The target is the core-binding domain of XerC, a tyrosine recombinase from Pseudomonas putida. The site is largely helical, a patch of nonpolar side chains bordered by arginines and histidines.

Target sequence: MKRQLEAYCAHLRNERQVSEHTLLGYRRDLEKVIAYCKEHGIAEWQALQIQQLRQLIARLHHHGQSPRSLARLLSAVRGLYRYLN

The binder is a 93-residue miniprotein that meets this surface with its second and third helices.

Starting sequence: MTMAEAIRLLDELLGEYRRELARARISRAEREHLENQLRAYEFLSEYVAEHFEAEKGETDEREKARKERYLYELGSYVASRMSDIIRFMKRNR

This is the structural model for those sequences.
């Protein structure tokens, strides 16, 4: 999972001209997803299911994550899956 | 505005977002970005609706009020963002 995150970040930097500030935000968001996956025995991005993503969002929301941060995390996940396909 | 009304507003905005995205004249990169955002807003709208129903079972009055505020804040943010993006797409037909 971490190698694909690194490849995606390089893609955004080199081919999409994404700012360093935006890229750091996406990296932090996707690292939260990887940490959640590690906790739950999910070894691949393709193995993460919608219900598990809902549980992560609920946990982050319960811990006070802003609506903006939640939306950014979900957008980053969709962007990564589009990149991997 | 009630939460039920807010949830119906989110559904209306999702529909309008999809229609305007199909009609907008924007770059491929911008379309992909707006599509990623659409999927995020769909997810969050469903999340708000599901947790509003589940929240009805909470017995701790203070905790219930706190959860309702977070859900309303989340729904309001999503509605506001979708409205702004819809306006942008309408200007770019």
């Amino acid at each position: 999972m971490k190698r694909q995150l690194e490849a995606y970040c390089a893609h955004l930097r080199n081919e999409r001209q994404v700012s360093e500030h935006t890229l750091l935000g996406y990296r932090r968001d996707l690292e939260k997803v990887i940490a959640y996956c590690k906790e739950h025995g999910i070894a691949e991005w393709q193995a993460l299911q919608i219900q598990q993503l809902r549980q992560l969002i609920a946990r982050l929301h319960h811990h006070g994550q802003s609506p903006r941060s939640l939306a950014r995390l979900l957008s980053a996940v969709r962007g990564l899956y589009r990149y991997l396909n | 505005m009630t939460m039920a009304e807010a949830i119906r507003l989110l559904d209306e905005l999702l529909g309008e977002y999809r229609r305007e995205l199909a009609r907008a004249r924007i770059s491929r990169a911008e379309r992909e970005h707006l599509e990623n955002q659409l999927r995020a807003y769909e997810f969050l709208s469903e999340y708000v609706a599901e947790h509003f129903e589940a929240e009805k079972g909470e017995t701790d009055e203070r905790e219930k009020a706190r959860k309702e505020r977070y859900l309303y804040e989340l729904g309001s943010y999503v509605a506001s963002r979708m409205s702004d993006i819809i306006r942008f797409m309408k200007r770019n037909r």

All structures and binding effects here are computed, not measured, and may be mistaken. Each mutant carries substitutions in the binder and is compared with its parent, the best design so far, called the incumbent.

The first mutant changes glutamate 35 to methionine in helix 2 and leucine 74 to valine in helix 3. The glutamate forms a salt bridge with target Arg82, and the leucine rests on target Pro67. Predicted affinity falls. Val74 reaches target His61 and Pro67, but Met35 finds no stable partner. The lost bridge is a plausible cause, though the two effects cannot be separated.

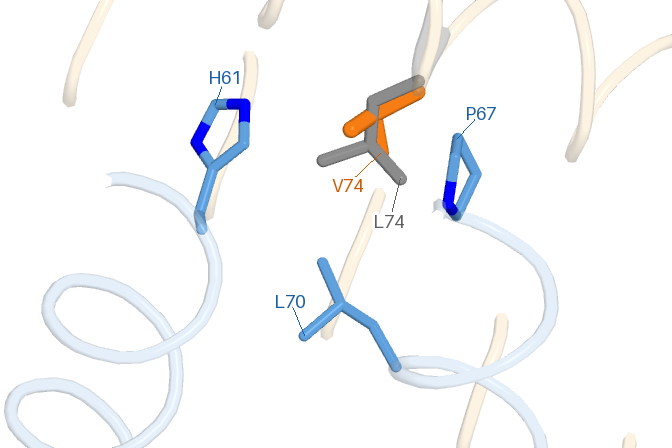
Leucine 74 to valine, with the old side chain gray, the new one orange, and target His61, Pro67 and Leu70 blue. Throughout, dashed lines are the polar contacts of just the one model drawn; the discussion ignores those that don't recur across predictions.

In helix 3, tyrosine 77 to threonine replaces a ring lying against target Pro67 and Arg68. The mutant is predicted to bind far worse and has no reliable placement on the target. Threonine probably cannot cover the same surface as the ring.

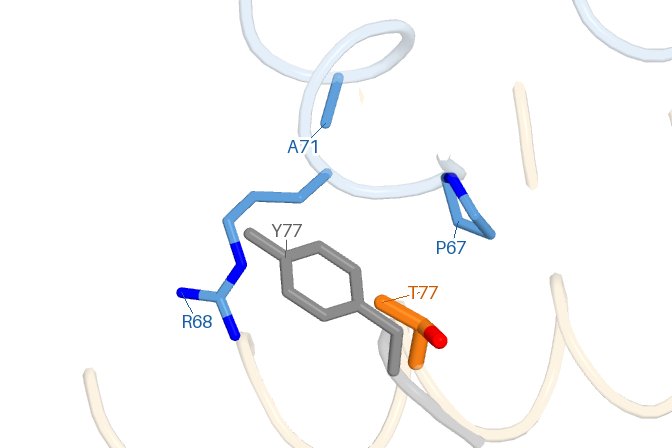
Tyrosine 77 to threonine, beside target Pro67, Arg68 and Ala71.

Glutamate 46 to valine alters a helix 2 residue that pairs with target Arg54. The modelled interaction gets stronger, and this mutant becomes the incumbent. Val46 only grazes Arg54, and binder Glu50 also loses its salt bridge to that arginine. The contacts do not explain the gain.

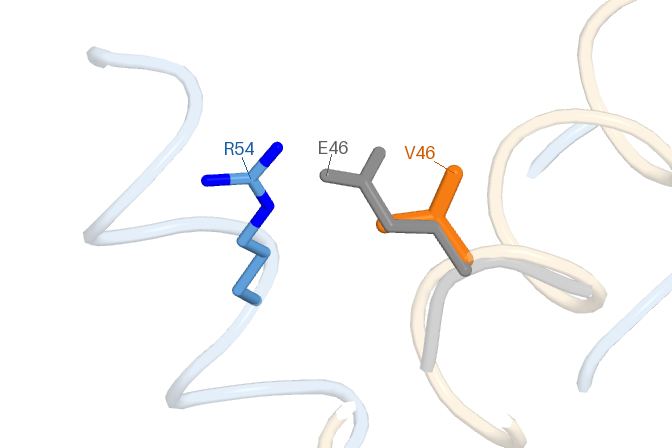
Glutamate 46 to valine, beside target Arg54.

With Val46 carried forward, glutamate 35 to glutamine is combined with glutamate 73 to lysine. The former glutamate bridges to target Arg82, while the latter, in helix 3, brushes target Pro67. The predicted effect is strongly negative, and the binding geometry becomes uncertain. Both substitutions make the binder more positive, which may suit an arginine-rich site poorly.

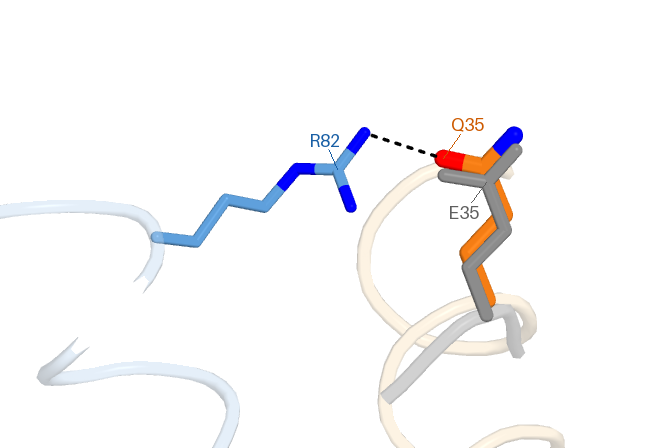
Glutamate 35 to glutamine, near target Arg82.

Another mutant changes glutamate 63 to aspartate and leucine 74 to alanine, both in helix 3. The glutamate has no lasting contact, whereas the incumbent's leucine nestles against target His61, Pro67 and Leu70. Predicted affinity falls sharply, with no dependable model of the complex. Lost nonpolar packing at position 74 is the likelier cause, though it is not isolated.

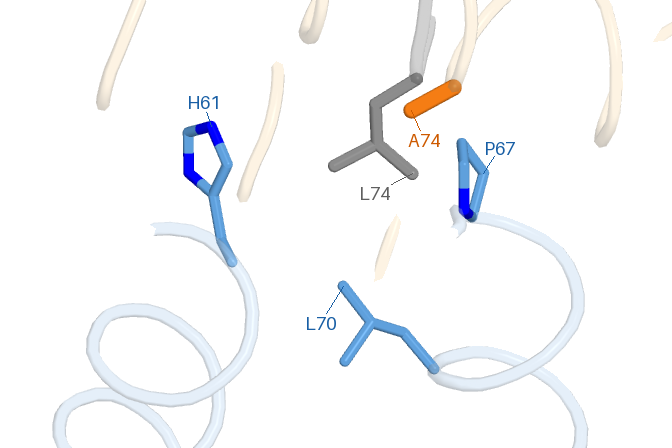
Leucine 74 to alanine, facing target His61, Pro67 and Leu70.

In helix 2, histidine 33 to phenylalanine and glutamate 35 to tryptophan replace residues that, respectively, lightly touch target Tyr26 and bridge to target Arg82. The modelled interaction gets much weaker, and the new contacts cannot be assigned. All three mutants lacking Glu35 fare worse, which suggests that its charge matters, although each carries a second substitution.

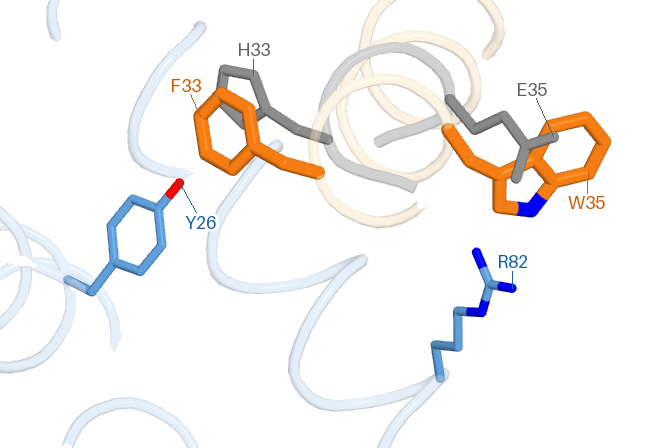
Histidine 33 to phenylalanine and glutamate 35 to tryptophan, with target Tyr26 and Arg82.

Leucine 71 to alanine shortens a helix 3 side chain that leans on target His61. This mutant is predicted to bind worse. Binder Ala71 makes no lasting contact, and binder Leu74 loses touch with target Leu70, although binder Glu50 regains its bridge to target Arg54. Leu71 may therefore support its neighbor's packing as well as supplying its own.

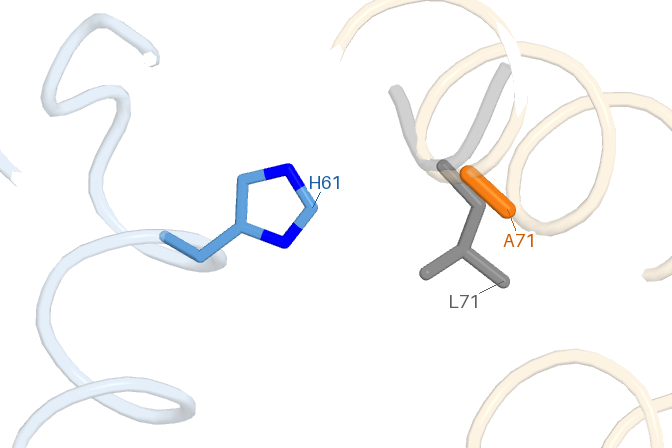
Leucine 71 to alanine, next to target His61.

Leucine 44 to methionine comes with glutamate 73 to glutamine. The leucine, in helix 2, sits against target Leu70, Ala71 and Leu74, while the glutamate skims target Pro67. Predicted affinity falls steeply, leaving the binder's position unresolved. The nonpolar patch may prefer branched leucine to longer, more flexible methionine, but the lost charge could also contribute.

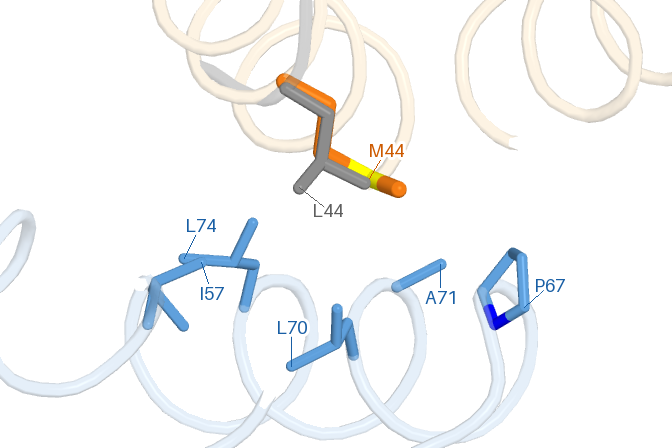
Leucine 44 to methionine, among target Ile57, Pro67, Leu70, Ala71 and Leu74.

Arginine 66 to glycine removes a helix 3 side chain that just reaches target His62. The predicted effect is negative. Gly66 has no persistent contact, but so little contact is lost that glycine's tendency to loosen a helix may be the better explanation.

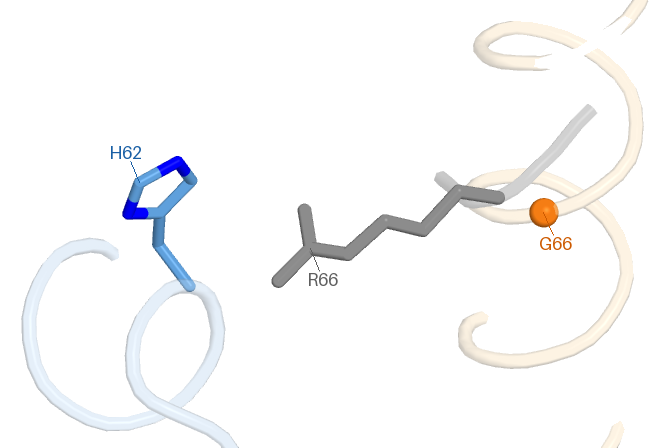
Arginine 66 to glycine, near target His62.

Asparagine 36 to glutamate changes a helix 2 residue that lies against target Arg78 and hydrogen-bonds to target Arg82. The mutant is predicted to bind much worse, and no trustworthy arrangement emerges. Even between two arginines, the length and hydrogen-bonding pattern of the side chain seem to matter more than a complementary charge.

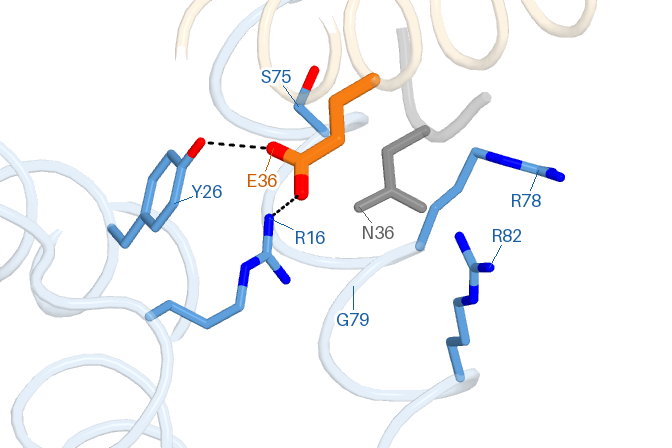
Asparagine 36 to glutamate, with target Arg16, Tyr26, Ser75, Arg78, Gly79 and Arg82.

The next mutant pairs alanine 40 to glycine with tyrosine 77 to isoleucine. The alanine, in helix 2, meets target Leu74 and Ser75, and the tyrosine covers target Pro67 and Arg68. The modelled interaction gets far weaker, and its contacts are uncertain. Losing the ring could be enough, given the threonine result, but glycine's share is unknown.

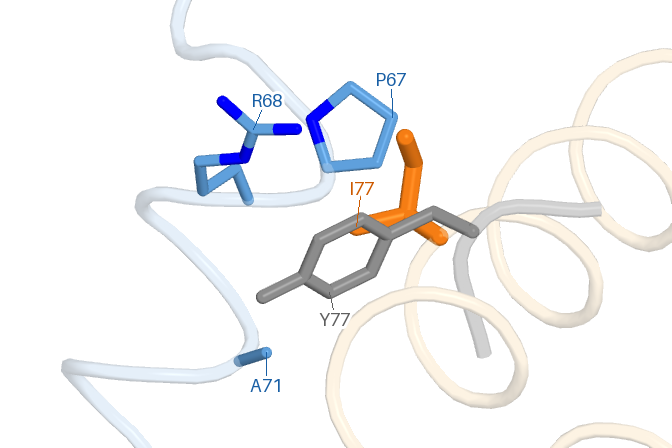
Tyrosine 77 to isoleucine, beside target Pro67, Arg68 and Ala71.

Histidine 51 to phenylalanine exchanges a helix 2 ring that makes only glancing contact with target Ala58. The predicted effect is strongly negative, with no settled binding geometry. So slight a contact does not account for so large a loss.

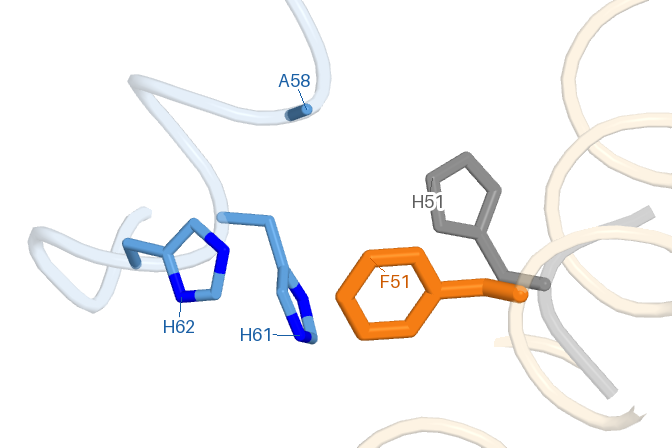
Histidine 51 to phenylalanine, near target Ala58, His61 and His62.

Tyrosine 77 to leucine puts an aliphatic side chain where the ring meets target Pro67 and Arg68. Predicted affinity falls greatly, and the binder cannot be placed reliably. Together with the threonine and isoleucine mutants, this suggests that the position needs tyrosine's broad, flat shape, and that hydrophobicity alone is not enough.

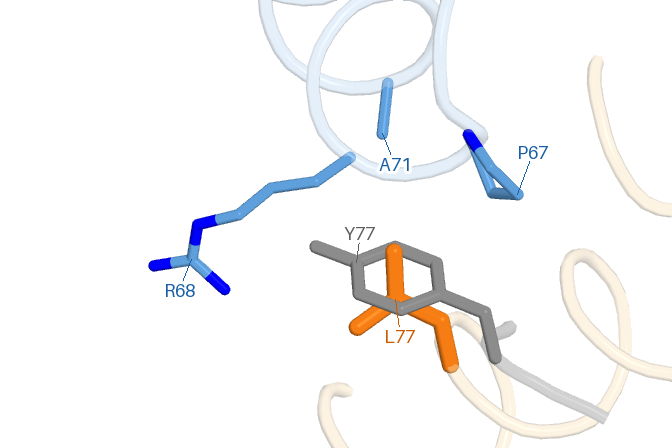
Tyrosine 77 to leucine, beside target Pro67, Arg68 and Ala71.

Asparagine 36 to leucine is combined with arginine 66 to asparagine. The original asparagine engages target Arg78 and Arg82, and the arginine grazes target His62. This mutant is predicted to bind far worse and yields no credible complex. Leucine's side chain cannot hydrogen-bond to Arg82, a likely cost, though the substitution at position 66 may add to it.

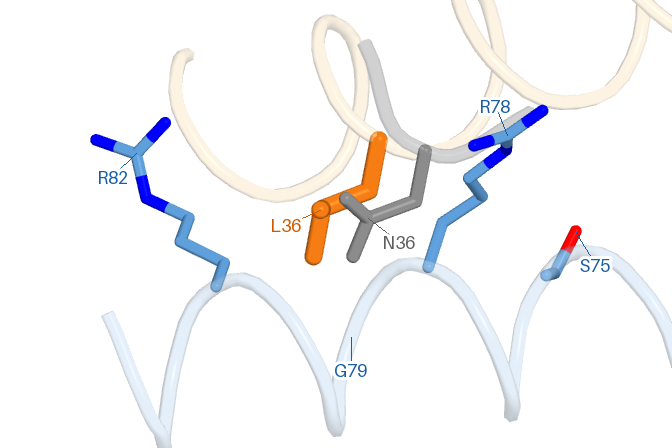
Asparagine 36 to leucine, facing target Ser75, Arg78, Gly79 and Arg82.

Alanine 40 to tyrosine and valine 46 to glutamate replace a methyl group tucked against target Leu74 and Ser75 and a side chain brushing target Arg54. The modelled interaction gets much weaker, and the new contacts are undefined. Because the starting design accommodates Glu46, crowding by the tyrosine is the more probable main cause.

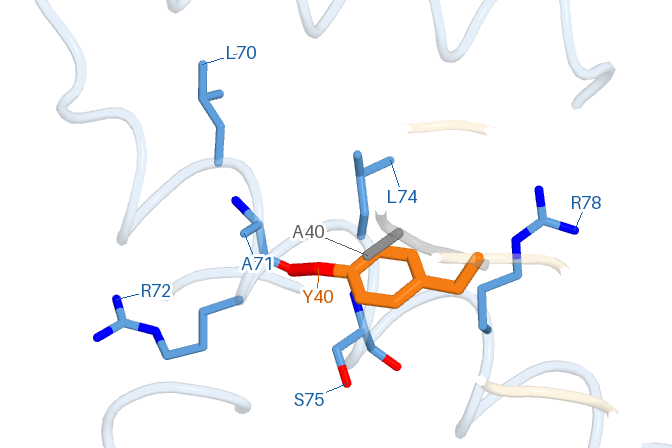
Alanine 40 to tyrosine, among target Leu70, Ala71, Arg72, Leu74, Ser75 and Arg78.

Arginine 39 to aspartate, in helix 2, comes with tyrosine 70 to lysine, in helix 3. The arginine lies alongside target Arg78, and the tyrosine rests on target His61. Predicted affinity rises greatly, and both substitutions pass into the new incumbent. Asp39 forms salt bridges with target Arg78 and Arg82, Lys70 hydrogen-bonds to the backbone of target His61 and His62, and binder Asn36 now reaches target Ser75. Turning repulsion between like charges into attraction probably helps, but neither substitution is tested alone.

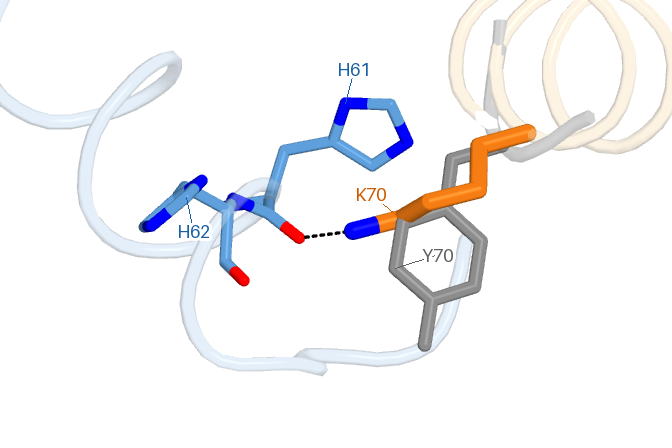
Tyrosine 70 to lysine, next to target His61 and His62.

On this background, alanine 6 to leucine accompanies alanine 40 to glycine. Ala6, in helix 1, has no regular partner on the target, while Ala40 touches target Leu74 and Ser75. The predicted effect is positive, and this mutant becomes the incumbent. Leu6 stays out of the interface, and Gly40 only skims target Leu74. Binder Glu32 regains packing against target Arg82, while Asp39 loses its bridge to that residue. These contacts give no clear explanation: leucine might steady the fold, or glycine might permit a closer approach. Glycine's acceptability here also points to Ile77 as the main liability in their earlier pairing.

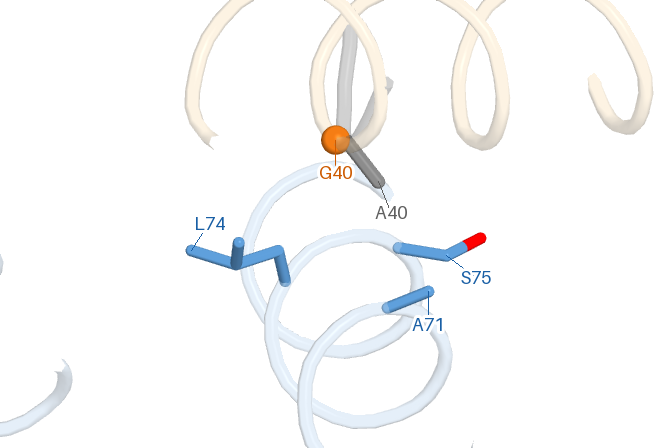
Alanine 40 to glycine, facing target Ala71, Leu74 and Ser75.

Histidine 33 to phenylalanine and glutamate 50 to glutamine alter helix 2 residues in light contact with target Tyr26 and Arg54, respectively. Predicted affinity is about unchanged, and the incumbent stays. Both new side chains keep those marginal contacts, while binder Asn36 loses target Ser75. The tolerance of Phe33 here suggests that Trp35 drives the loss when those two appear together.

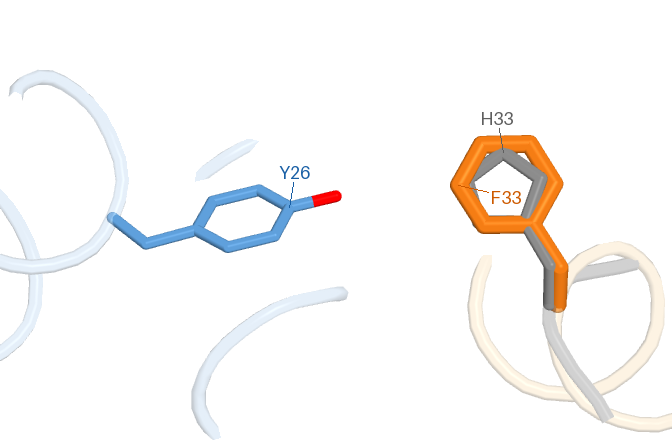
Histidine 33 to phenylalanine, near target Tyr26.

Asparagine 36 to tryptophan enlarges a residue that now touches target Ser75 and Arg78 and hydrogen-bonds to target Arg82. The mutant is predicted to bind far worse. The ring spreads over target Arg78, Gly79 and Arg82, but the hydrogen bond disappears, as does binder Glu35's bridge to Arg82. Binder Glu32 gains a bridge to Arg82, and Lys70 a backbone hydrogen bond to target His61. The bulky ring appears to disturb the polar network more than these gains can repay.

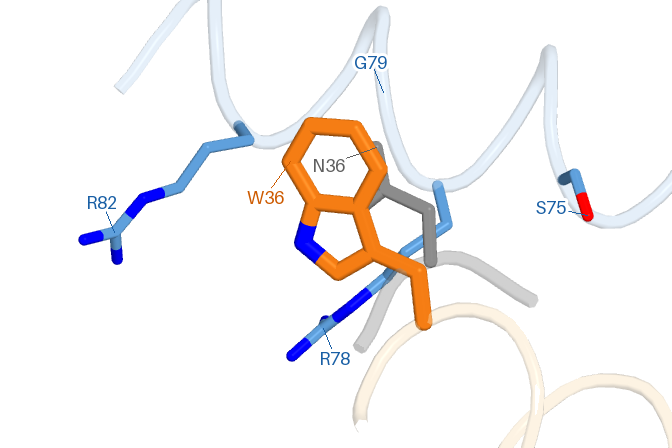
Asparagine 36 to tryptophan, facing target Ser75, Arg78, Gly79 and Arg82.

The best design overall carries Leu6, Asp39, Gly40, Val46 and Lys70. It is predicted to bind far better than the starting design, and its interface is modelled with confidence.

Final sequence: MTMAELIRLLDELLGEYRRELARARISRAEREHLENQLDGYEFLSVYVAEHFEAEKGETDEREKARKERKLYELGSYVASRMSDIIRFMKRNR

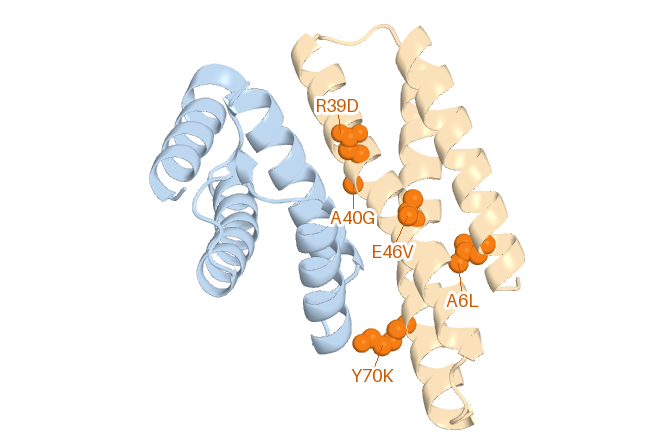
The whole final complex, with the target pale blue, the binder pale orange, and side chains that differ from the start as orange spheres.

The predictions favor a binder with a nonpolar center and an acidic edge. At the center, binder Phe43 lies among target Ile50, Leu53, Arg54, Ile57 and Leu74, and binder Tyr47 covers target Ile57, Ala58 and His61, although neither is varied here. Binder Leu44 and Leu74 share target Leu70, and binder Tyr77 supplies a ring against target Pro67 and Arg68. At the edge, binder Glu32, Glu35 and Asp39 pair with target Arg16, Arg82 and Arg78, respectively, around a compact asparagine at position 36. The favored binder also has a very small residue at 40, valine over glutamate at 46, and a lysine at 70 that reaches the target backbone.

The predictions disfavor replacing binder Asn36 or Tyr77, shortening its leucines at 71 and 74, and placing phenylalanine at 51 or glycine at 66. On the less direct evidence of paired substitutions, they also argue against losing the acid at 35, adding bulk at 40, or setting a positive charge against target Arg78.